Editing a nanobody against the Salinisphaera UPF0125 protein SALB1_3432

Target sequence: MKQVDVVFALPGRCWRESVRIQAHATAAQVANASGLDAVCRAETGQAPSAYGVYGRKIGGEQVIADGQRLELYRPLTADPRERRRRRAGTDGAAPTA

Starting nanobody, numbered sequentially along the chain: EVQLVESGGGLVQPGGSLRLSCAASGRTSSLYFLGWFRQAPGQEREFVALIYWSSGRTDYSDSAKGRFTISRDNAKNTVYLQMNSLKPEDTGVYFCAALGPSPPGSMYWGQGTQVTVSS

Computed backbone of the complex, before any changes:
């Protein structure tokens, strides 16, 4: 068994769950078991766009180590302003900073 | 605090149907959604279906789409999972889950009800 923290954040809102799960569980299995995949779908209409550990994107099949924090990344297309920017934006649009 | 009590599990043949119930009590006025997860022996718990408390919008896992229907009765603070065309791979413990007031620790889980699909 391992203990993994799971976080999902939107602007101004954050959800955290702690999951005790079998040692071989992958990022996708941990996210699903935590219920935070369901929160992401509830809030945005879509599954998370990616998973991460320490700000690094990882594959859903990667095994998460005991004591790590799994991060669920919000879908880009669920934000109306992101969708408008993408539809209006063209080649060469600069990243925001 | 919210308490969730599942019922309706049992033994059913492949192709059969079951209806699960989840009665919610306590501070239910601020729930965001209520839903169902399941855990087969030797497997991790997985999402099945949810219903948003205020809007009634629903969402389903790929394995549940077309066979399962989540619904609610607000007068009884009860959520139902109608499961049709059941398969042996649907066997497991089905848990009711609810998302309550803002994080952390807002997810509530029931005790589970056993569903067994076998000849």
């Amino acid at each position: 068994m391992k203990q993994v923290d799971v976080v999902f954040a939107l602007p101004g809102r954050c959800w955290r769950e702690s999951v005790r799960i079998q040692a071989h569980a992958t990022a996708a299995q941990v996210a699903n078991a935590s219920g935070l995949d369901a929160v992401c779908r509830a809030e945005t209409g879509q599954a998370p766009s990616a998973y991460g550990v320490y700000g690094r994107k990882i594959g859903g099949e990667q095994v998460i180590a005991d004591g790590q924090r799994l991060e669920l990344y919000r879908p880009l297309t669920a934000d109306p302003r992101e969708r408008r920017r993408r539809r209006a934006g063209t080649d060469g649009a600069a990243p925001t900073a | 605090e919210v308490q969730l009590v599942e019922s309706g599990g049992g033994l059913v043949q492949p192709g059969g149907s079951l209806r699960l119930s989840c009665a919610a009590s306590g501070r239910t006025s601020s729930l965001y959604f209520l839903g169902w997860f399941r855990q087969a022996p030797g497997q991790e718990r997985e999402f099945v279906a949810l219903i948003y408390w205020s809007s009634g919008r629903t969402d389903y896992s790929d394995s549940a789409k077309g066979r399962f229907t989540i619904s609610r009765d607000n007068a009884k603070n009860t959520v139902y999972l109608q499961m049709n065309s059941l398969k042996p791979e649907d066997t497991g413990v089905y848990f009711c889950a609810a998302l309550g007031p803002s994080p952390p620790g807002s997810m509530y889980w029931g005790q589970g009800t056993q569903v067994t699909v076998s000849s």

All structures and effects described here were computed from models of the binding interface, and none was measured.

The D59T mutant was predicted to bind less avidly than the starting design, which remained the template. This CDR2 edit removed a negative charge, but neither binder could be placed reliably on the target, so contacts offered no explanation.

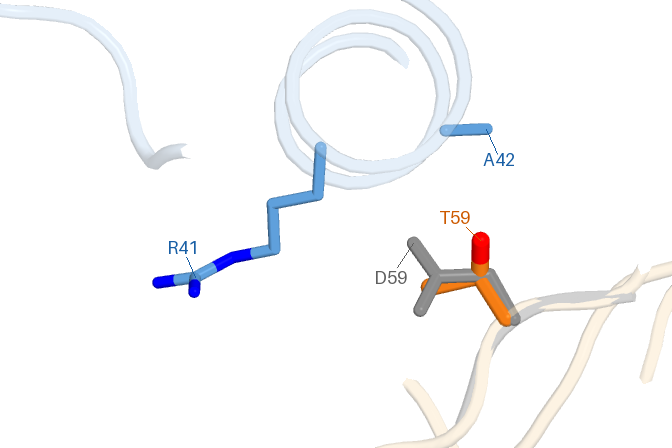
D59T near target Arg41 and Ala42, with the old binder laid onto the new pose (old side chain gray, new orange, target residues blue). Here and below, any dashes link polar atoms that lie close in one sampled model; the text goes by what most predictions agree on, which may be fewer bonds.

Variant Y32H, in CDR1, showed essentially no change in predicted affinity. His32 hydrogen-bonded to target Glu43, but the tyrosine had no dependable placement for comparison. The edit was not kept.

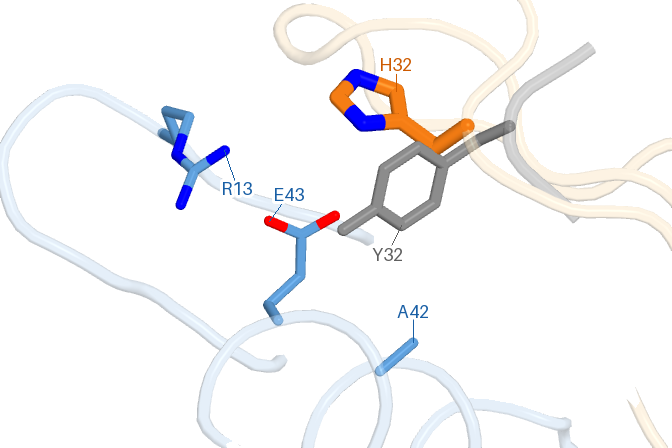
Y32H with target Arg13, Ala42 and Glu43.

Under Y32I and S106G together, predicted affinity moved upward, and this variant became the template. Ile32 only grazed target Glu43, and Gly106 in CDR3 made no consistent contact. That did little to explain the gain, and neither edit could be credited alone.

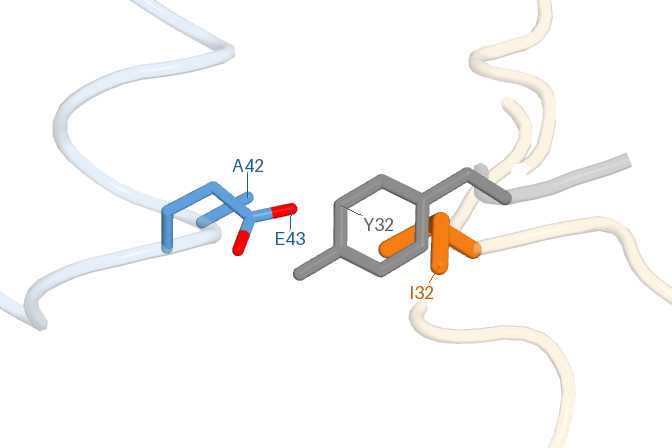
Y32I with target Ala42 and Glu43.

The modelled interface after M107L, in CDR3, was plausibly more stable, and the edit was kept. Met107 had rested against target Glu17, whereas Leu107 bonded to that residue through its backbone and packed against target Gly35. The shorter, branched side chain may have seated the loop better.

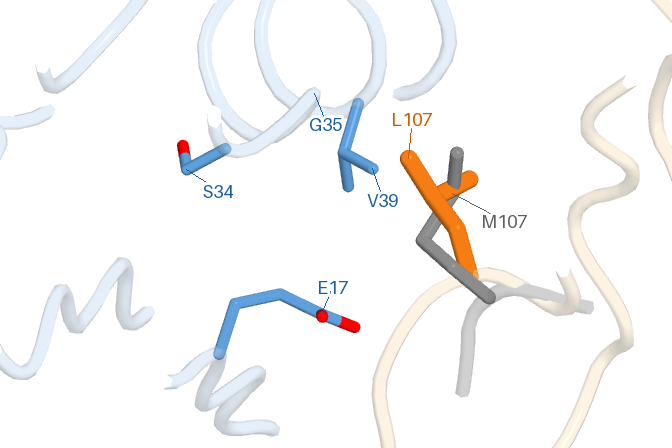
M107L with target Glu17, Ser34, Gly35 and Val39.

The L99A mutant was predicted to bind far more avidly and became the template. Trimming this CDR3 side chain gave up most of its contact with target Val39. In exchange, binder Ile32 settled against target Trp15 and Glu43, and the backbone of binder Gly100 hydrogen-bonded to the same tryptophan. The leucine's bulk had probably held its neighbours away from the target.

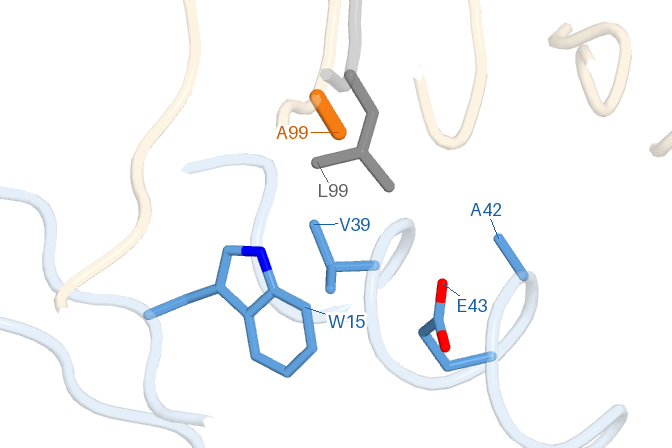
L99A with target Trp15, Val39, Ala42 and Glu43.

Variant G106R with L107Q showed a large loss in predicted affinity and was dropped. In the template, Gly106 had brushed target Trp15, Arg16 and Glu17, while Leu107 lay against target Glu17, Gly35 and Leu36. The variant had no reliable binding mode. A polar glutamine may have suited the leucine's site poorly, though the pairing left that unproven.

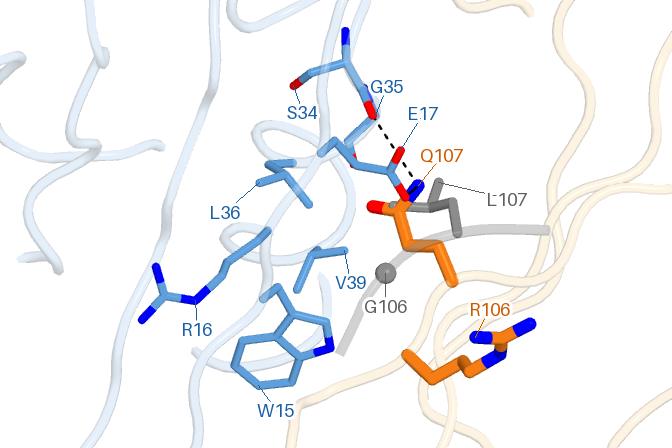
G106R and L107Q with target residues including Trp15, Glu17, Gly35 and Leu36.

Under G105P and G106R, predicted affinity rose, and both CDR3 edits were carried forward. Pro105 packed against target Trp15, which the glycine had only skimmed, while Arg106 lightly touched target Trp15 and Glu17. Binder Glu44, Ala99 and Leu107 gained packing with target Gln29, Trp15 and Val39, respectively, although binder Gly100 lost its hydrogen bond. Proline may have stiffened the loop while offering its ring to the tryptophan. Arginine was evidently tolerable here, casting more suspicion on L107Q in the previous variant.

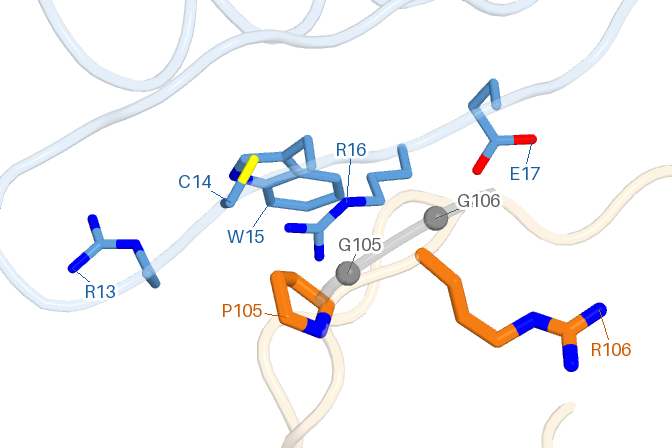
G105P and G106R beside target residues Arg13 through Glu17.

The modelled interface after G100E and P105G was about as stable as before, so the template stood. Binder positions 99 and 105 lost their packing against target Trp15. However, the backbone of Glu100 bonded to that tryptophan, Gly105 made a main-chain hydrogen bond with target Arg16, and binder Ser102 engaged target Arg13 and Cys14. New contacts along the strand apparently offset the lost ones.

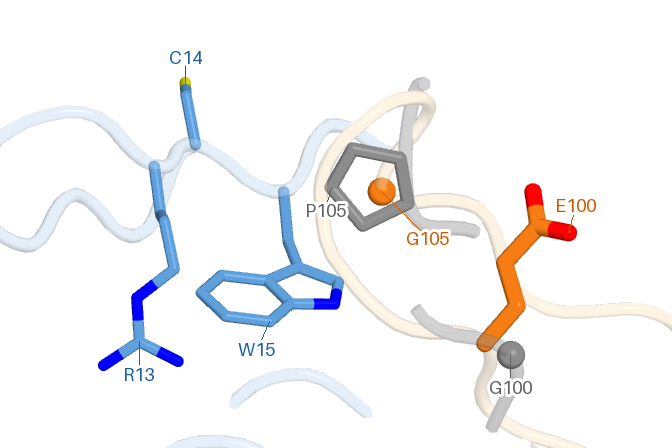
G100E and P105G with target Arg13, Cys14 and Trp15.

The F33R and R106Y double mutant was predicted to bind far less avidly and was discarded, with no convincing placement on the target. Phe33 in CDR1 had covered target Ala38, Val39 and Ala42, whereas Arg106 had made only glancing contacts. Putting a charge on that nonpolar helix face was the likelier cause, although it was not isolated.

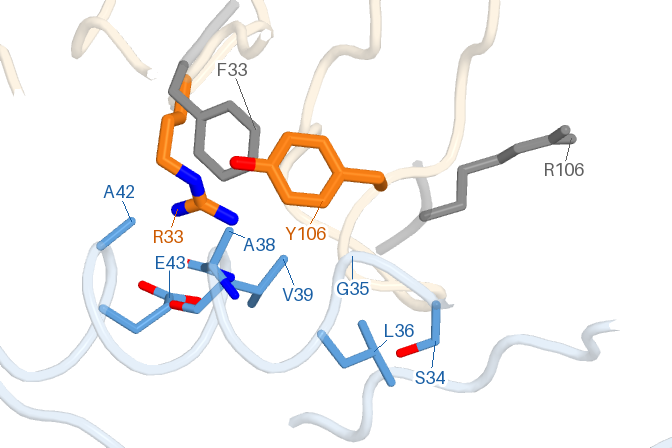
F33R and R106Y laid onto the earlier pose, with target residues including Ala38, Val39 and Ala42.

Variant L50Y with Y52D, both in CDR2, gave a gain in predicted affinity and became the template. Leu50 had hardly reached target Ala38, but Tyr50 covered target Ala38 and Ala42 and hydrogen-bonded to the latter's backbone. Asp52 largely gave up the old tyrosine's contact with target Ala42, while binder framework residue Phe47 gained packing against target Ala38. Together, the edits seemed to move an aromatic ring to a better spot on the helix.

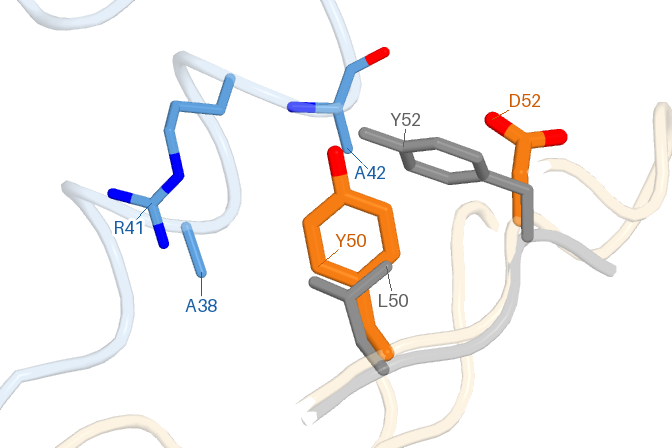
L50Y and Y52D with target Ala38, Arg41 and Ala42.

Under G100S and R106E, predicted affinity fell sharply, and neither was kept. Both positions still grazed target Trp15, but position 106 no longer reached target Glu17. Binder Ile32 lost its packing with target Trp15 and Glu43, and binder Phe33 with target Ala38, while binder Leu34 picked up target Ala38 and Val39. Repulsion between the new glutamate and target Glu17 could have driven this rearrangement.

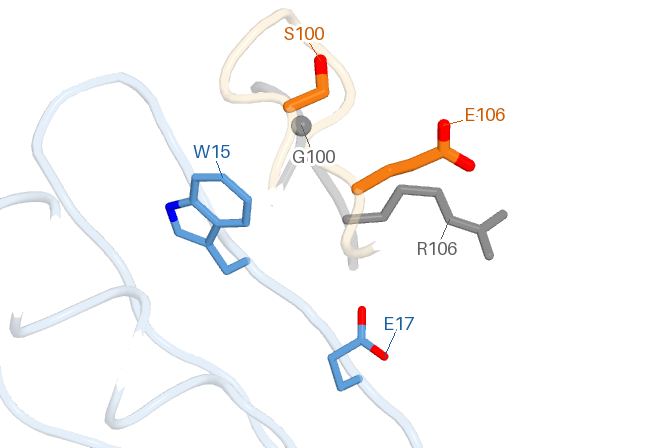
G100S and R106E with target Trp15 and Glu17.

The modelled interface after Y50F and A99Y was plausibly less stable, leaving the template unchanged. Phe50 still lay on the helix but, lacking a hydroxyl, made no bond to the backbone of target Ala42. Tyr99 touched target Val39 and both packed against and hydrogen-bonded to target Trp15 and Glu43, which binder Ile32 lost. Either the missing bond or the displaced isoleucine could have outweighed those additions.

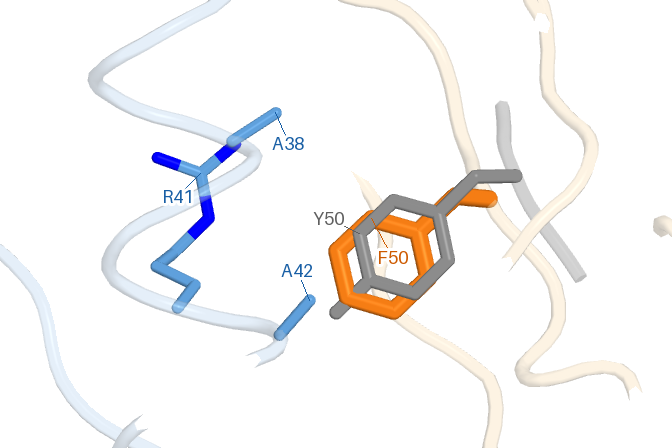
Y50F with target Ala38, Arg41 and Ala42.

The Y50L and L107F double mutant was expected to bind far less avidly and was set aside. Leu50 retained the helix packing without the hydrogen bond, and Phe107 lost both the backbone bond to target Glu17 and the contact with target Leu36. New helix contacts from binder Phe37 and Arg57 did not compensate. Hydrophobicity alone seemed insufficient at one or both edited sites.

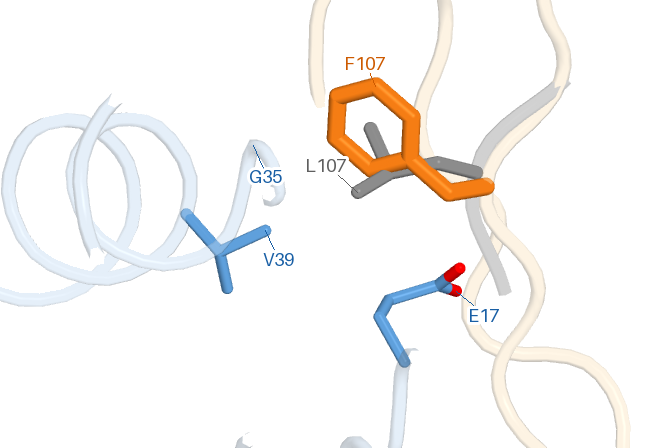
L107F with target Glu17, Gly35 and Val39, the old binder laid onto the new pose.

Variant G100V showed no real change in predicted affinity and was not adopted. Like the glycine, valine merely brushed target Trp15, so its extra carbons apparently found little to bury.

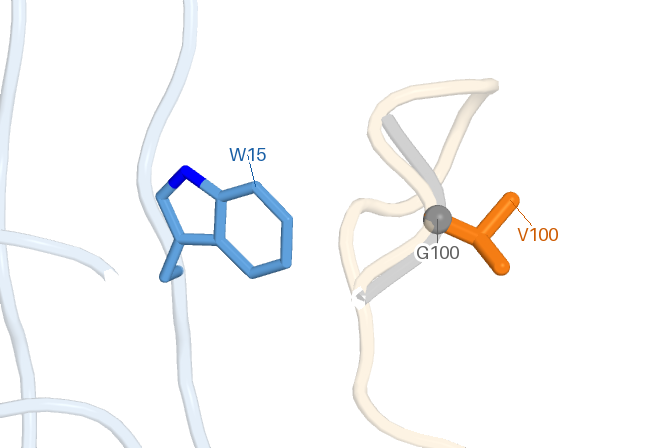
G100V with target Trp15.

Under D59P and P105L, predicted affinity dropped steeply, and the template was retained. Asp59 had formed a salt bridge with target Arg41, and Pro105 had rested on target Trp15, but the variant could not be placed with confidence. Losing the charge pair, constraining the CDR2 backbone or crowding the tryptophan could each have contributed.

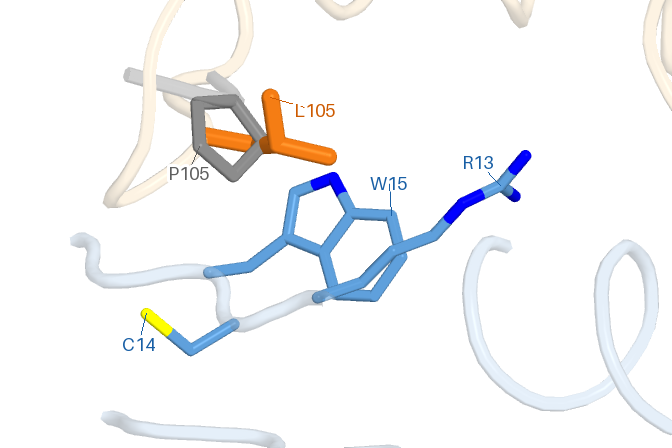
P105L with target Arg13, Cys14 and Trp15.

The modelled interface after G100A was plausibly as stable as before, and the glycine stayed. Adding a methyl group left the contact with target Trp15 marginal, much as valine had.

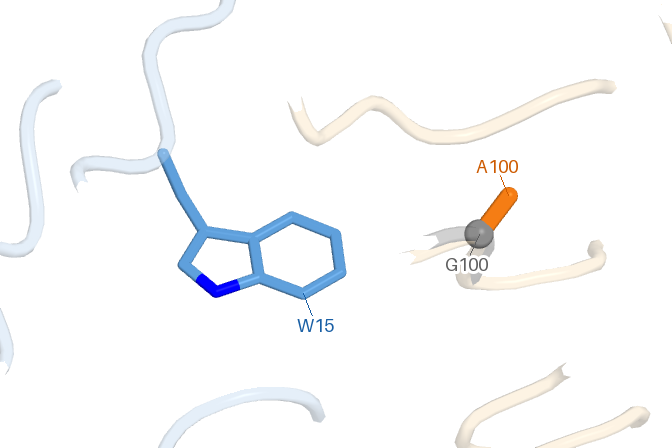
G100A with target Trp15.

The G100Q and R106E double mutant was predicted to bind far less avidly and was dropped. The binder shifted, Glu106 lacked the arginine's light contact with target Glu17, and Gln100 only skimmed target Trp15. Binder Ile32, Phe33 and Leu34 changed contacts just as they had under G100S with R106E. Since position 100 had tolerated other edits, the shared glutamate was the probable cause.

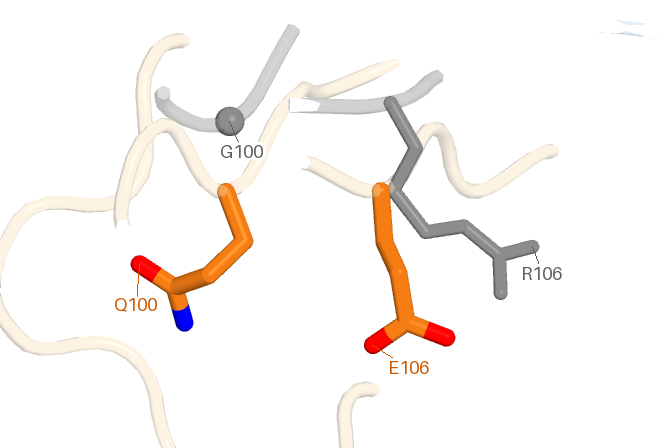
G100Q and R106E, with the old binder laid onto the new pose.

Variant I32L with L107Q showed a large loss in predicted affinity and was not kept. Ile32 had bridged target Trp15 and Glu43, and Leu107 had joined target Glu17 to target Gly35, Leu36 and Val39. No trustworthy binding mode remained. This had also happened with the earlier L107Q variant, suggesting that the site favoured a nonpolar side chain, though I32L may have contributed.

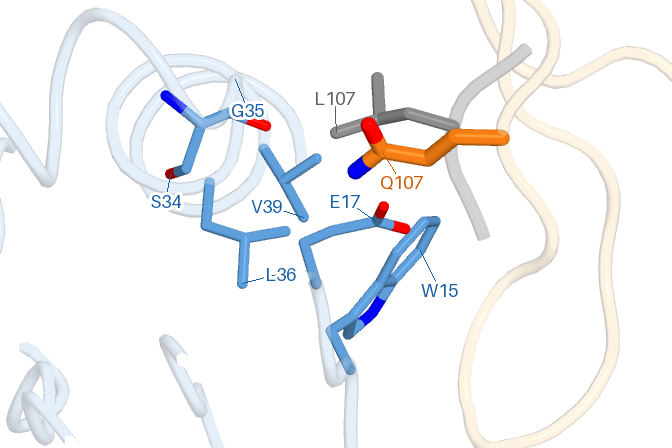
L107Q laid onto the earlier pose, with target residues including Glu17, Gly35, Leu36 and Val39.

Under A99P and G100S, predicted affinity hardly moved, and the template stood. Pro99 kept the alanine's contact with target Trp15 and added target Val39, while Ser100 stayed peripheral. Binder Pro101 gained packing with target Arg13 as binder Tyr50 lost it with target Ala38, apparently an even trade. Tolerance of serine here further implicated R106E in the earlier losses.

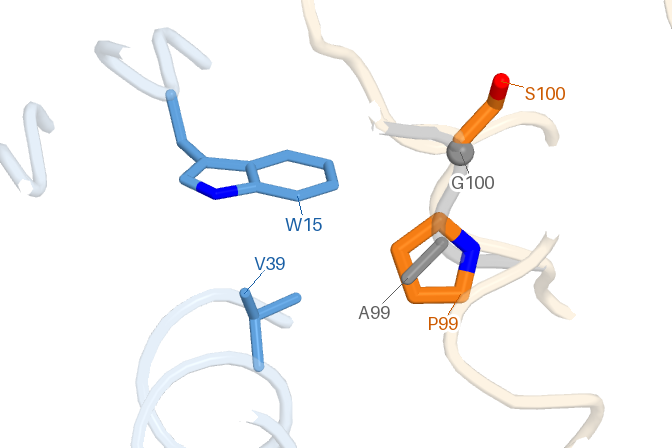
A99P and G100S with target Trp15 and Val39, the old binder laid onto the new pose.

The best design overall carried Y32I, L50Y, Y52D, L99A, G105P, S106R (by way of glycine) and M107L. It had a confidently modelled interface and was predicted to bind far better than the start.

Its sequence: EVQLVESGGGLVQPGGSLRLSCAASGRTSSLIFLGWFRQAPGQEREFVAYIDWSSGRTDYSDSAKGRFTISRDNAKNTVYLQMNSLKPEDTGVYFCAAAGPSPPPRLYWGQGTQVTVSS

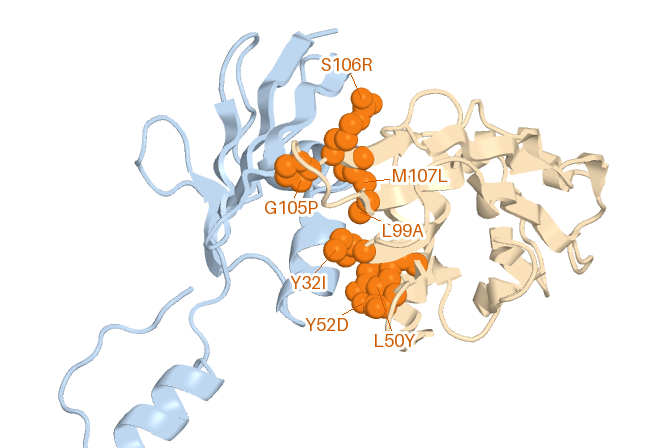
The whole final complex, target pale blue and binder pale orange, with side chains that differ from the start as orange spheres.

The predictions favoured a binder that covered both the target's nonpolar helix face and the strand bearing its Trp15 and Glu17. On the helix, that meant aromatic binder residues Phe33, Phe47 and Tyr50 around target Ala38, Val39 and Ala42, with the tyrosine adding a hydrogen bond and binder Asp59 pairing with target Arg41. The unedited framework also took part, with Phe37 and Trp109 against target Gly35, and Glu44 and Arg45 bonding to the target backbone at Gln22 and Ala33.

Around target Trp15, the models favoured binder Ile32, a compact alanine or proline at position 99, and Pro105, although glycine at 105 did about as well alongside G100E. Leucine at binder position 107 linked strand to helix, while position 100 accepted several side chains without benefit. The clearest thing to avoid was leucine's bulk at position 99. On the less direct evidence of paired edits, the predictions also argued against glutamate at binder position 106, glutamine or phenylalanine at 107, arginine at 33, and giving up the Tyr50 hydrogen bond or the Asp59 salt bridge.